The target is a DHHA1 domain-containing protein from Streptococcus.

Target sequence: AMSGIDATFVVSKNTQGYVSISARSRSKINVQRIMENMGGGGHFNLSAAQIKDLTVAEVTRKLNQEIIDEVIKKEEVIVE

Starting nanobody, numbered sequentially along the chain: QVQLVESGGGLVQPGGSLRLSCAASGSIFIILESGWYRQAPGKQRELVAHISSRGRTNYADSVKGRFTISRDNAKNTVYLQMNSLKPEDTAVYYCNERALVTEEGDVHVYRIYNSWGQGTQVTVSS

Computed backbone of the complex, before any changes:
């Protein structure tokens, strides 16, 4: 196993005042599901969301929770 | 960006105990999950113990009841308490962490970084 980056999330405020998230996965991290839970979408390894009426700090807090939840969801997979 | 340093390995007699530590440093925002793996000569690396960000633990069957994983979030350190050690526990032990890291600057970039330590040898022999 090698150290490396599994996924990248870029959070920025656009010119319309919305908070934008772009997400890219280089592994088995399902960024599509994370972005759907943020109100966006895309593909398994490339997804985005735009969030109205929240600050960057609020979006970041919600994003972090969704990332944690996605990691925990993988742990619930039953292997026999 | 994230450095993991294992310690606590060594030579111990059967039935003995060791406590492994894995200290994490770097620009860590949140630890997502941590684990201990081991690799004996000629064998594949195998999961020994895992702990999630919410504290849920899982263990390999061969170590249940003997090993305990724990994490001190204030110190960014994960521990493996190994009791009732057997010769078959002999291996190089590696810690692994998935963490959300951030870079300083104008852009808010968050990465899930998967890090491995360099390993610490555990030898159980009379």
């Amino acid at each position: 196993a090698m150290s490396g980056i599994d996924a990248t999330f870029v959070v920025s405020k656009n010119t319309q005042g919305y908070v934008s998230i772009s997400a890219r996965s280089r592994s088995k991290i399902n960024v599509q599901r994370i972005m759907e839970n943020m109100g966006g979408g895309g593909h398994f390894n490339l997804s985005a969301a735009q969030i109205k009426d929240l600050t960057v700090a609020e979006v970041t807090r919600k994003l972090n929770q969704e990332i944690i939840d996605e990691v925990i969801k993988k742990e619930e997979v039953i292997v026999e | 960006q994230v450095q993991l340093v294992e310690s606590g390995g060594g030579l111990v007699q059967p039935g003995g105990s060791l406590r492994l530590s894995c200290a994490a440093s770097g620009s860590i925002f949140i630890i997502l999950e941590s684990g201990w793996y081991r690799q004996a000569p000629g064998k594949q690396r195998e999961l020994v113990a895992h702990i999630s960000s919410r504290g849920r633990t899982n263990y390999a069957d061969s170590v249940k009841g003997r090993f305990t994983i724990s994490r001190d979030n204030a110190k960014n350190t994960v521990y493996l308490q190994m009791n009732s050690l057997k010769p078959e526990d002999t291996a190089v032990y590696y810690c692994n962490e998935r963490a959300l890291v951030t870079e300083e600057g104008d852009v808010h970039v968050y990465r899930i970084y998967n890090s491995w330590g360099q390993g610490t040898q555990v030898t159980v022999s009379s």

All structures and changes in binding described here were computed, not measured.

## Mutant 1: L100→Y/I112→R

In the nanobody's CDR3, L100 rested on target N64 and I67. I112 made backbone hydrogen bonds to target D6 and A7, with its side chain against F9, I29 and I67. The edits were predicted to destabilize the complex severely, so the starting design remained the parent, the base for further edits. The nanobody docked differently, with both new side chains bonding to target D6 and the backbone pairing at 112 gone. Arginine probably suited that hydrophobic patch poorly.

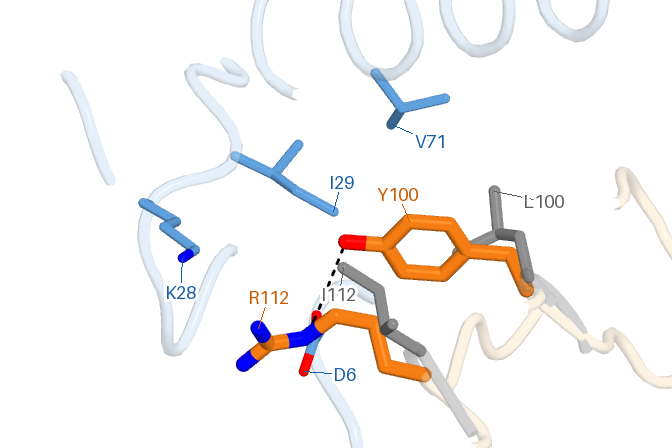
L100→Y/I112→R near target D6, I29 and V71, with the old binder laid onto the new pose, old side chains gray, new ones orange and target residues blue. These views use one predicted model apiece and draw its polar contacts as dashes; a bond that most other predictions lack is treated as absent in the text.

## Mutant 2: I30→R/E33→L/I112→V/N114→L

In CDR1, I30 touched target N64 and I68, and E33 lay on V71, near the like-charged E75. I112 and N114 paired with the backbone of a target strand. Predicted binding was essentially unchanged, and the parent stayed. R30 still reached target I68 and L33 met E75. V112 and L114 preserved the pairing, which may explain the tolerance.

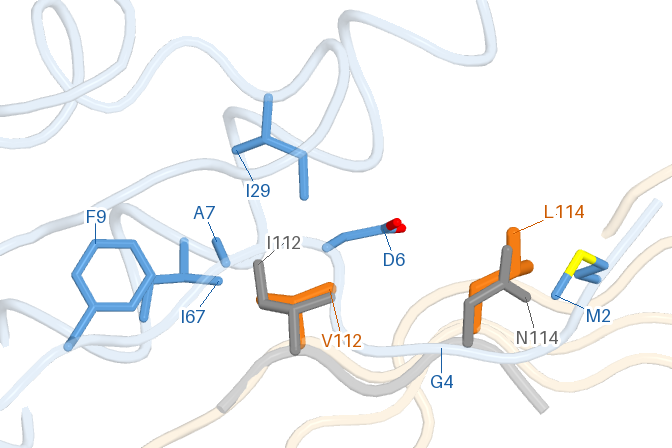
I112→V/N114→L beside target G4, D6 and A7.

## Mutant 3: I30→E/Y113→P

I30 sat against target N64 and I68, and Y113 covered G4 and I5. This pair was expected to hurt and was dropped. E30 held on to target I68, but P113 only grazed the strand. Proline lacks both tyrosine's broad ring and a backbone NH, making it a plausible culprit.

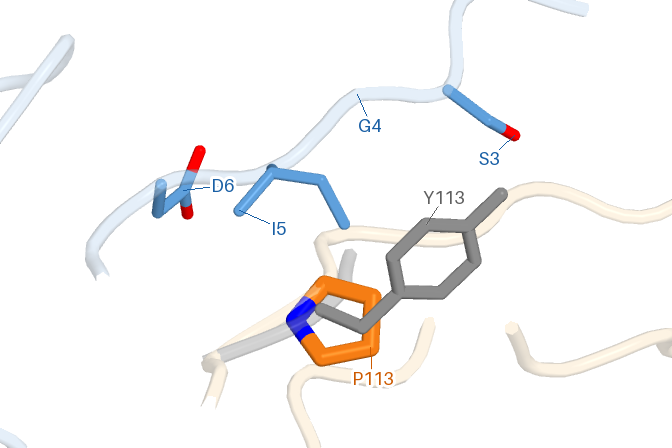
Y113→P beside target G4, I5 and D6.

## Mutant 4: E33→L/S52→N/I112→V

E33 lay near target E75, which S52 in CDR2 scarcely reached, and I112 occupied the hydrophobic patch by A7. The predicted effect was positive, and this became the parent. N52 hydrogen-bonded to target E75 and binder R56 formed a salt bridge with it. Binder L33, L47 and H50 gathered around target V79, while V112 kept its backbone bonds. Replacing a repelling charge with nearby hydrogen bonding likely helped, though the edits at 33 and 112 had brought no net gain in mutant 2.

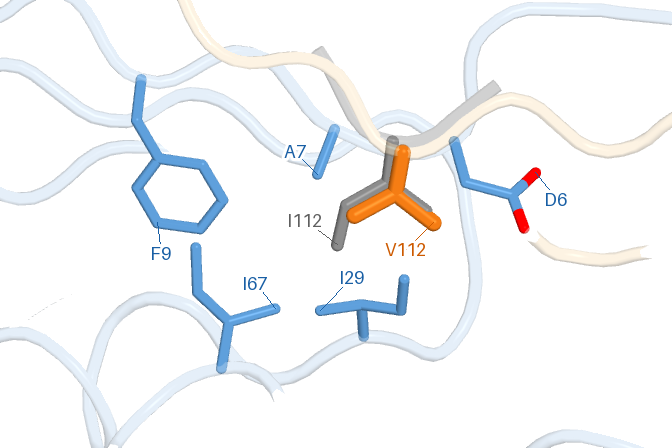
I112→V among target D6, A7, F9, I29 and I67.

## Mutant 5: R98→E/L100→V/V112→Y

In CDR3, R98 formed a salt bridge with target D6 and touched I78, L100 lay on N64 and I67, and V112 on D6, A7 and I29. The prediction was strongly negative, leaving the parent in place. The pose changed, E98 and V100 lost steady contact, and Y112 spread toward target K28 and V71. An acid near target D6 and a bulky ring at 112 could each have disrupted the fit.

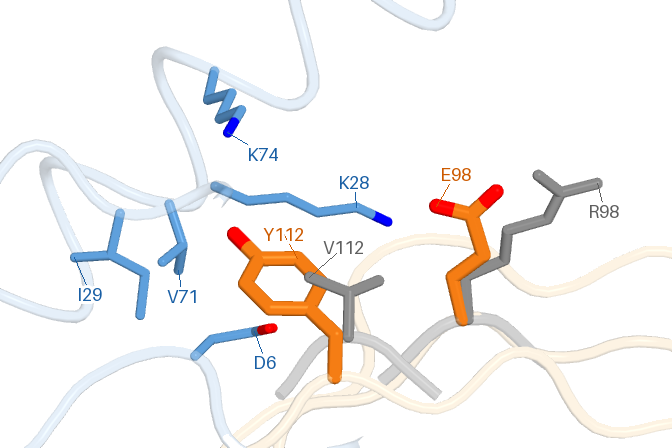
R98→E/V112→Y near target D6, I29 and V71, with the old binder laid onto the new pose.

## Mutant 6: N58→S/L100→S

N58 in CDR2 hydrogen-bonded to target E75, and L100 leaned on N64 and I67. Expected to hurt badly, the mutant was discarded. Neither serine held a steady contact, and binder L33 left target V79. Serine was probably too short for either job.

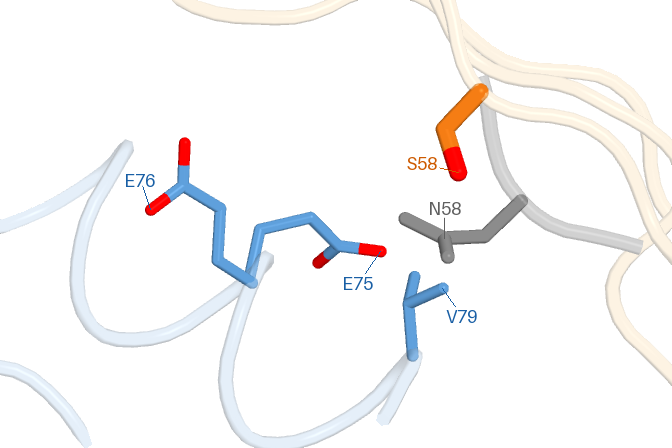
N58→S near target E75, E76 and V79.

## Mutant 7: L32→Y/N58→Y/S115→K

L32 nestled against target I68 and V71, N58 bonded to E75, and S115 brushed S3. The edits were predicted to destabilize the complex and were not kept. Y32 met target V71 and I72, Y58 met V79, and K115 found no steady partner. The pose shifted and binder N52 lost its bond to target E75, perhaps because the rings needed more room.

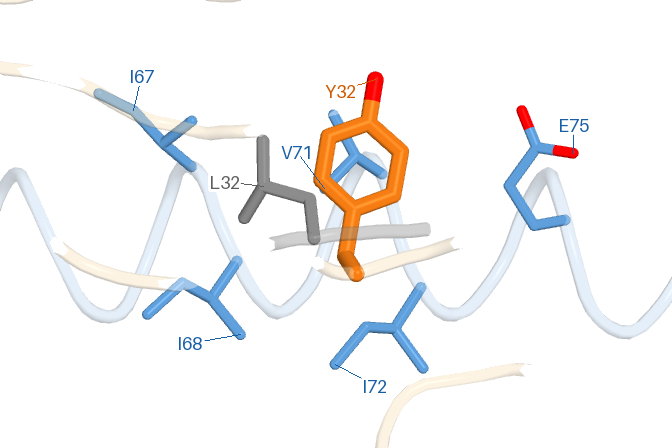
L32→Y beside target I68, V71 and I72.

## Mutant 8: S53→T/R98→Q/Y113→K

S53 hovered near target I68 and I72, R98 engaged D6 and I78, and Y113 lay on I5. A large predicted loss ruled this mutant out. T53 stayed peripheral, Q98 hydrogen-bonded to target D6 but left I78, and K113 hardly met the strand. Binder L33, L47 and H50 also released target V79, so lost hydrophobic contact may account for the result.

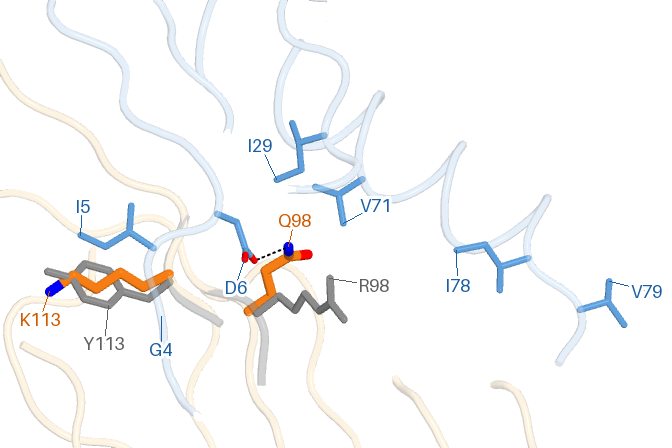
R98→Q/Y113→K near target I5, D6 and I78.

## Mutant 9: I30→V/N58→D/V112→T/N114→S

I30 touched target I68 and N58 bonded to E75, while V112 and N114 paired with the strand and lay against D6. The predicted effect was sharply negative, and the parent stood. V30 and D58 lost steady contact. T112 and S114 kept their backbone bonds but lost their packing. An acid beside target E75 and a hydroxyl in the hydrophobic patch were both plausible liabilities.

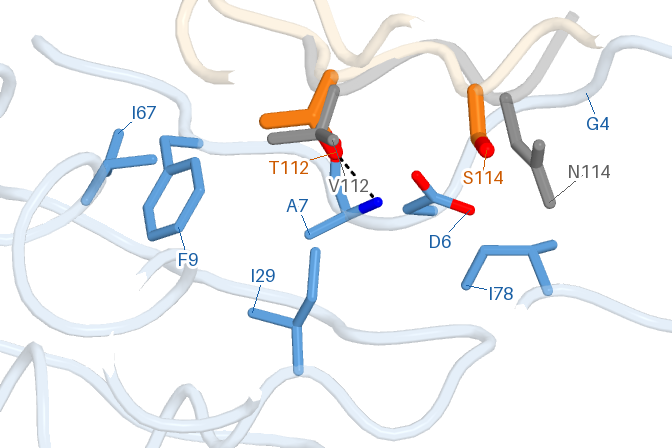
V112→T/N114→S near target G4, D6, A7 and I29.

## Mutant 10: I30→S/N52→T

I30 contacted target I68, and N52 bonded to E75. The pair was expected to make little difference and was not adopted. S30 hydrogen-bonded to target N64 and T52 settled on I72. New contacts along that helix apparently offset losses at target E75 and V79.

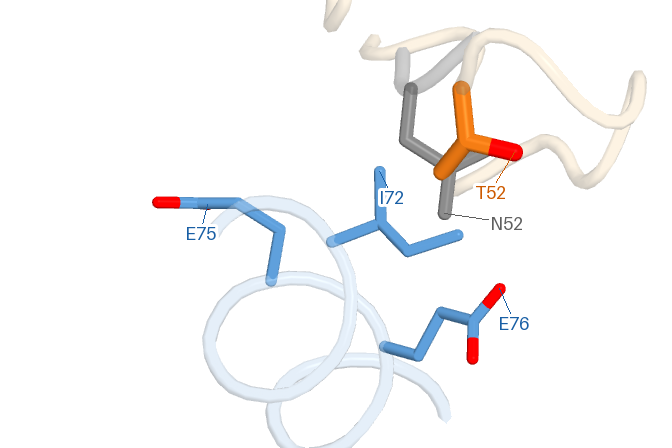
N52→T near target I72, E75 and E76.

## Mutant 11: R98→L/A99→H/V107→G/V109→I

Within CDR3, R98 engaged target D6 and I78, A99 and V107 had no steady partners, and V109 touched V10. These edits were predicted to stabilize the complex, giving a new parent. L98 and binder L33 packed against target V71, and binder N114 hydrogen-bonded to D6. I109 stayed on target V10, while H99 and G107 made little or no contact. The salt bridge was thus dispensable here. Leucine may have supplied packing that glutamate and glutamine could not, though no edit was tested alone.

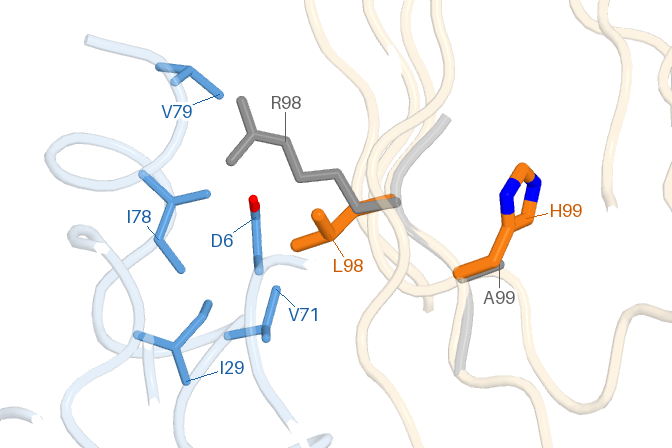
R98→L/A99→H near target D6, V71 and I78.

## Mutant 12: H108→F/Y110→E/V112→L

H108, Y110 and V112 paired with the target backbone at V11, F9 and D6–A7, and Y110 also touched T60 and N64. The predicted effect was negative, so the parent was retained. The pairing survived, with F108 reaching target V56, E110 lying on F9 and T60, and L112 extending to I67 and V71. However, binder L33 lost target V71 and V79. The longer leucine may have crowded the helix, and a charge may have sat poorly against target F9.

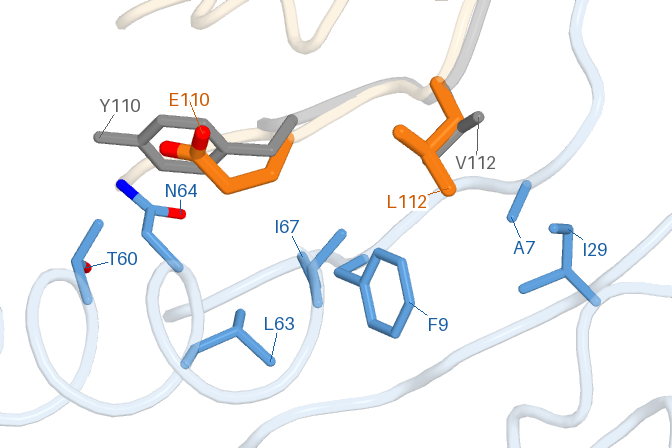
Y110→E/V112→L near target A7, F9, T60 and I67.

## Mutant 13: N52→R/R54→I/H108→L

N52 bonded to target E75, R54 rested on I72, and H108 paired with V11. The combination was expected to hurt greatly and was set aside. I54 and L108 kept their partners, but R52 turned to the target backbone at I72 and K74. Binder L33 and Y37 lost target V79, suggesting that the long arginine disturbed this end of the interface.

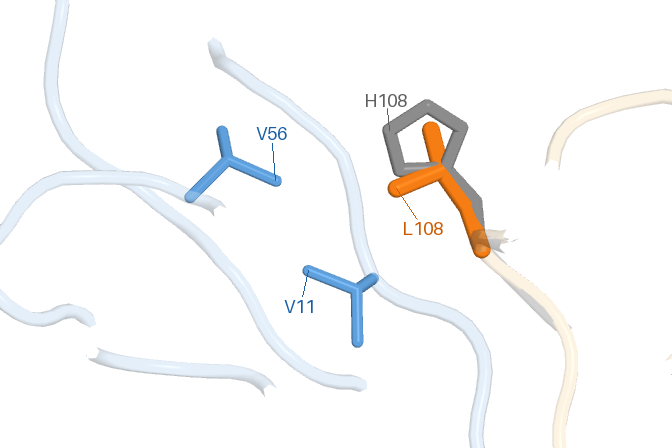
H108→L beside target V11 and V56.

## Mutant 14: S53→K/N114→A

S53 barely reached target I68 and I72, while N114 bonded to the G4 backbone and to D6. Predicted binding weakened, and neither edit carried forward. K53 gained contact with target I68, but A114 could keep only the backbone bond, and binder L33 slipped off target V71 and V79. The missing D6 bond may have mattered, although leucine at 114 was tolerated in mutant 2, on an earlier parent.

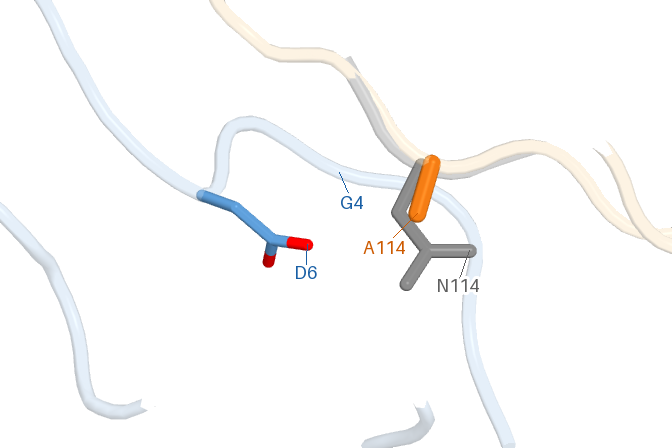
N114→A beside target G4 and D6.

## Mutant 15: L33→E/N52→R/Y110→F

L33 touched target V71, E75 and V79, N52 bonded to E75, and Y110 lay on T60 and N64. The edits were predicted to destabilize the complex markedly, and the parent was kept. R52 gained a salt bridge with target E75 and F110 packed on V11 and T60. But E33 had no steady contact, and binder Y37, L47 and H50 all lost target V79. Returning an acid to this hydrophobic, acidic surface probably outweighed the new bridge.

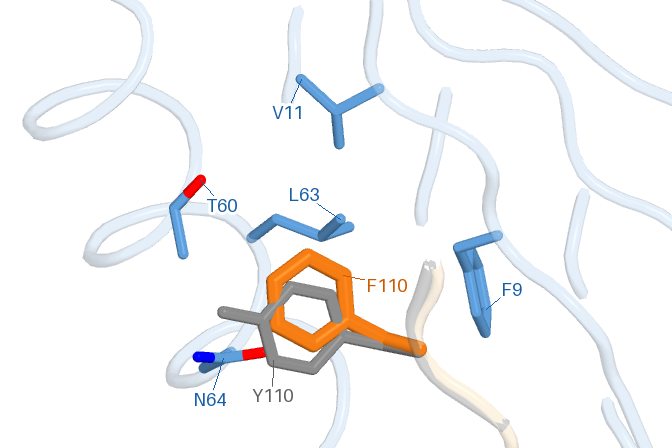
Y110→F near target F9, V11 and T60.

## Mutant 16: R56→N/Y110→S

R56 in CDR2 no longer had a steady partner, and Y110 paired with target F9 while touching T60 and N64. The pair was expected to help and became the parent. N56 stayed free. S110 kept the backbone pairing and hydrogen-bonded to target N64, as did binder T102. Binder N58 also bonded to target E76, and L33 reached I78. A small polar residue at 110 may have let the loop settle against the helix.

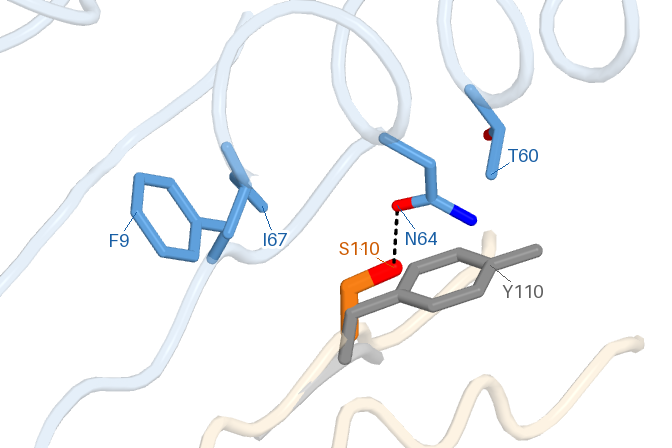
Y110→S near target F9, T60 and N64.

## Mutant 17: T102→D/S110→L

T102 and S110 both hydrogen-bonded to target N64. The predicted effect was negative, and the parent remained. D102 lost steady contact, while L110 kept its backbone pairing and packed on target F9, T60 and L63. That packing apparently did not repay the lost bonds to N64.

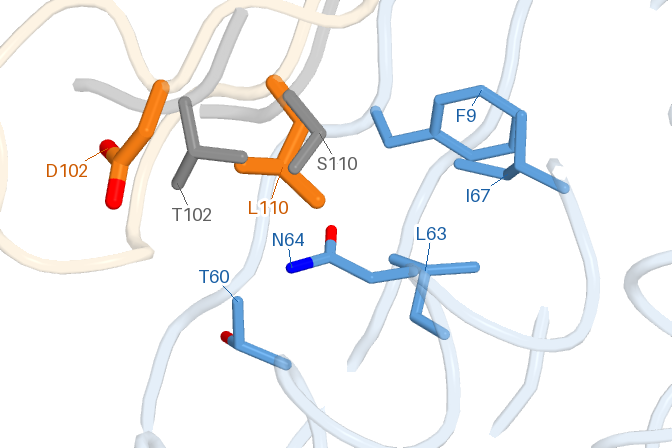
T102→D/S110→L near target F9, T60, L63 and N64.

## What the target wants

The best design was mutant 16, carrying E33→L/S52→N/R56→N/R98→L/A99→H/V107→G/V109→I/Y110→S/I112→V. Its interface was modelled with confidence, and it was predicted to bind far better than the start.

Final sequence: QVQLVESGGGLVQPGGSLRLSCAASGSIFIILLSGWYRQAPGKQRELVAHINSRGNTNYADSVKGRFTISRDNAKNTVYLQMNSLKPEDTAVYYCNELHLVTEEGDGHISRVYNSWGQGTQVTVSS

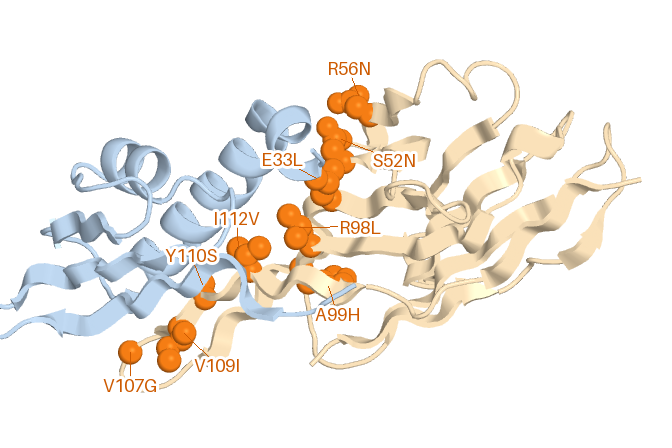
The whole final complex, with the target pale blue, the binder pale orange and side chains that differ from the start as orange spheres.

The predictions favor a CDR3 that pairs, through binder positions 108, 110, 112 and 114, with the target strand from G4 to V11. Along it, they favor valine or isoleucine at 112, a small hydrogen-bonding residue at 110, tyrosine at 113 over target I5, and asparagine at 114 beside target D6.

Against the target's helices, they favor leucines at binder positions 32, 33, 98 and 100, near target I67, I68, V71 and V79. Every mutant that replaced L100 was predicted to be much worse. Binder Y37, L47 and H50 complete the hold on target V79, while neutral hydrogen-bonding residues, N52 and N58, suit target E75 and E76.

Because edits came in groups, these preferences are inferences. The predictions argue against acids at binder positions 33, 58 and 98, arginine at 52, proline or lysine at 113, and bulky or polar residues at 112. They also discourage gaining a local contact at the cost of the hold on target V79.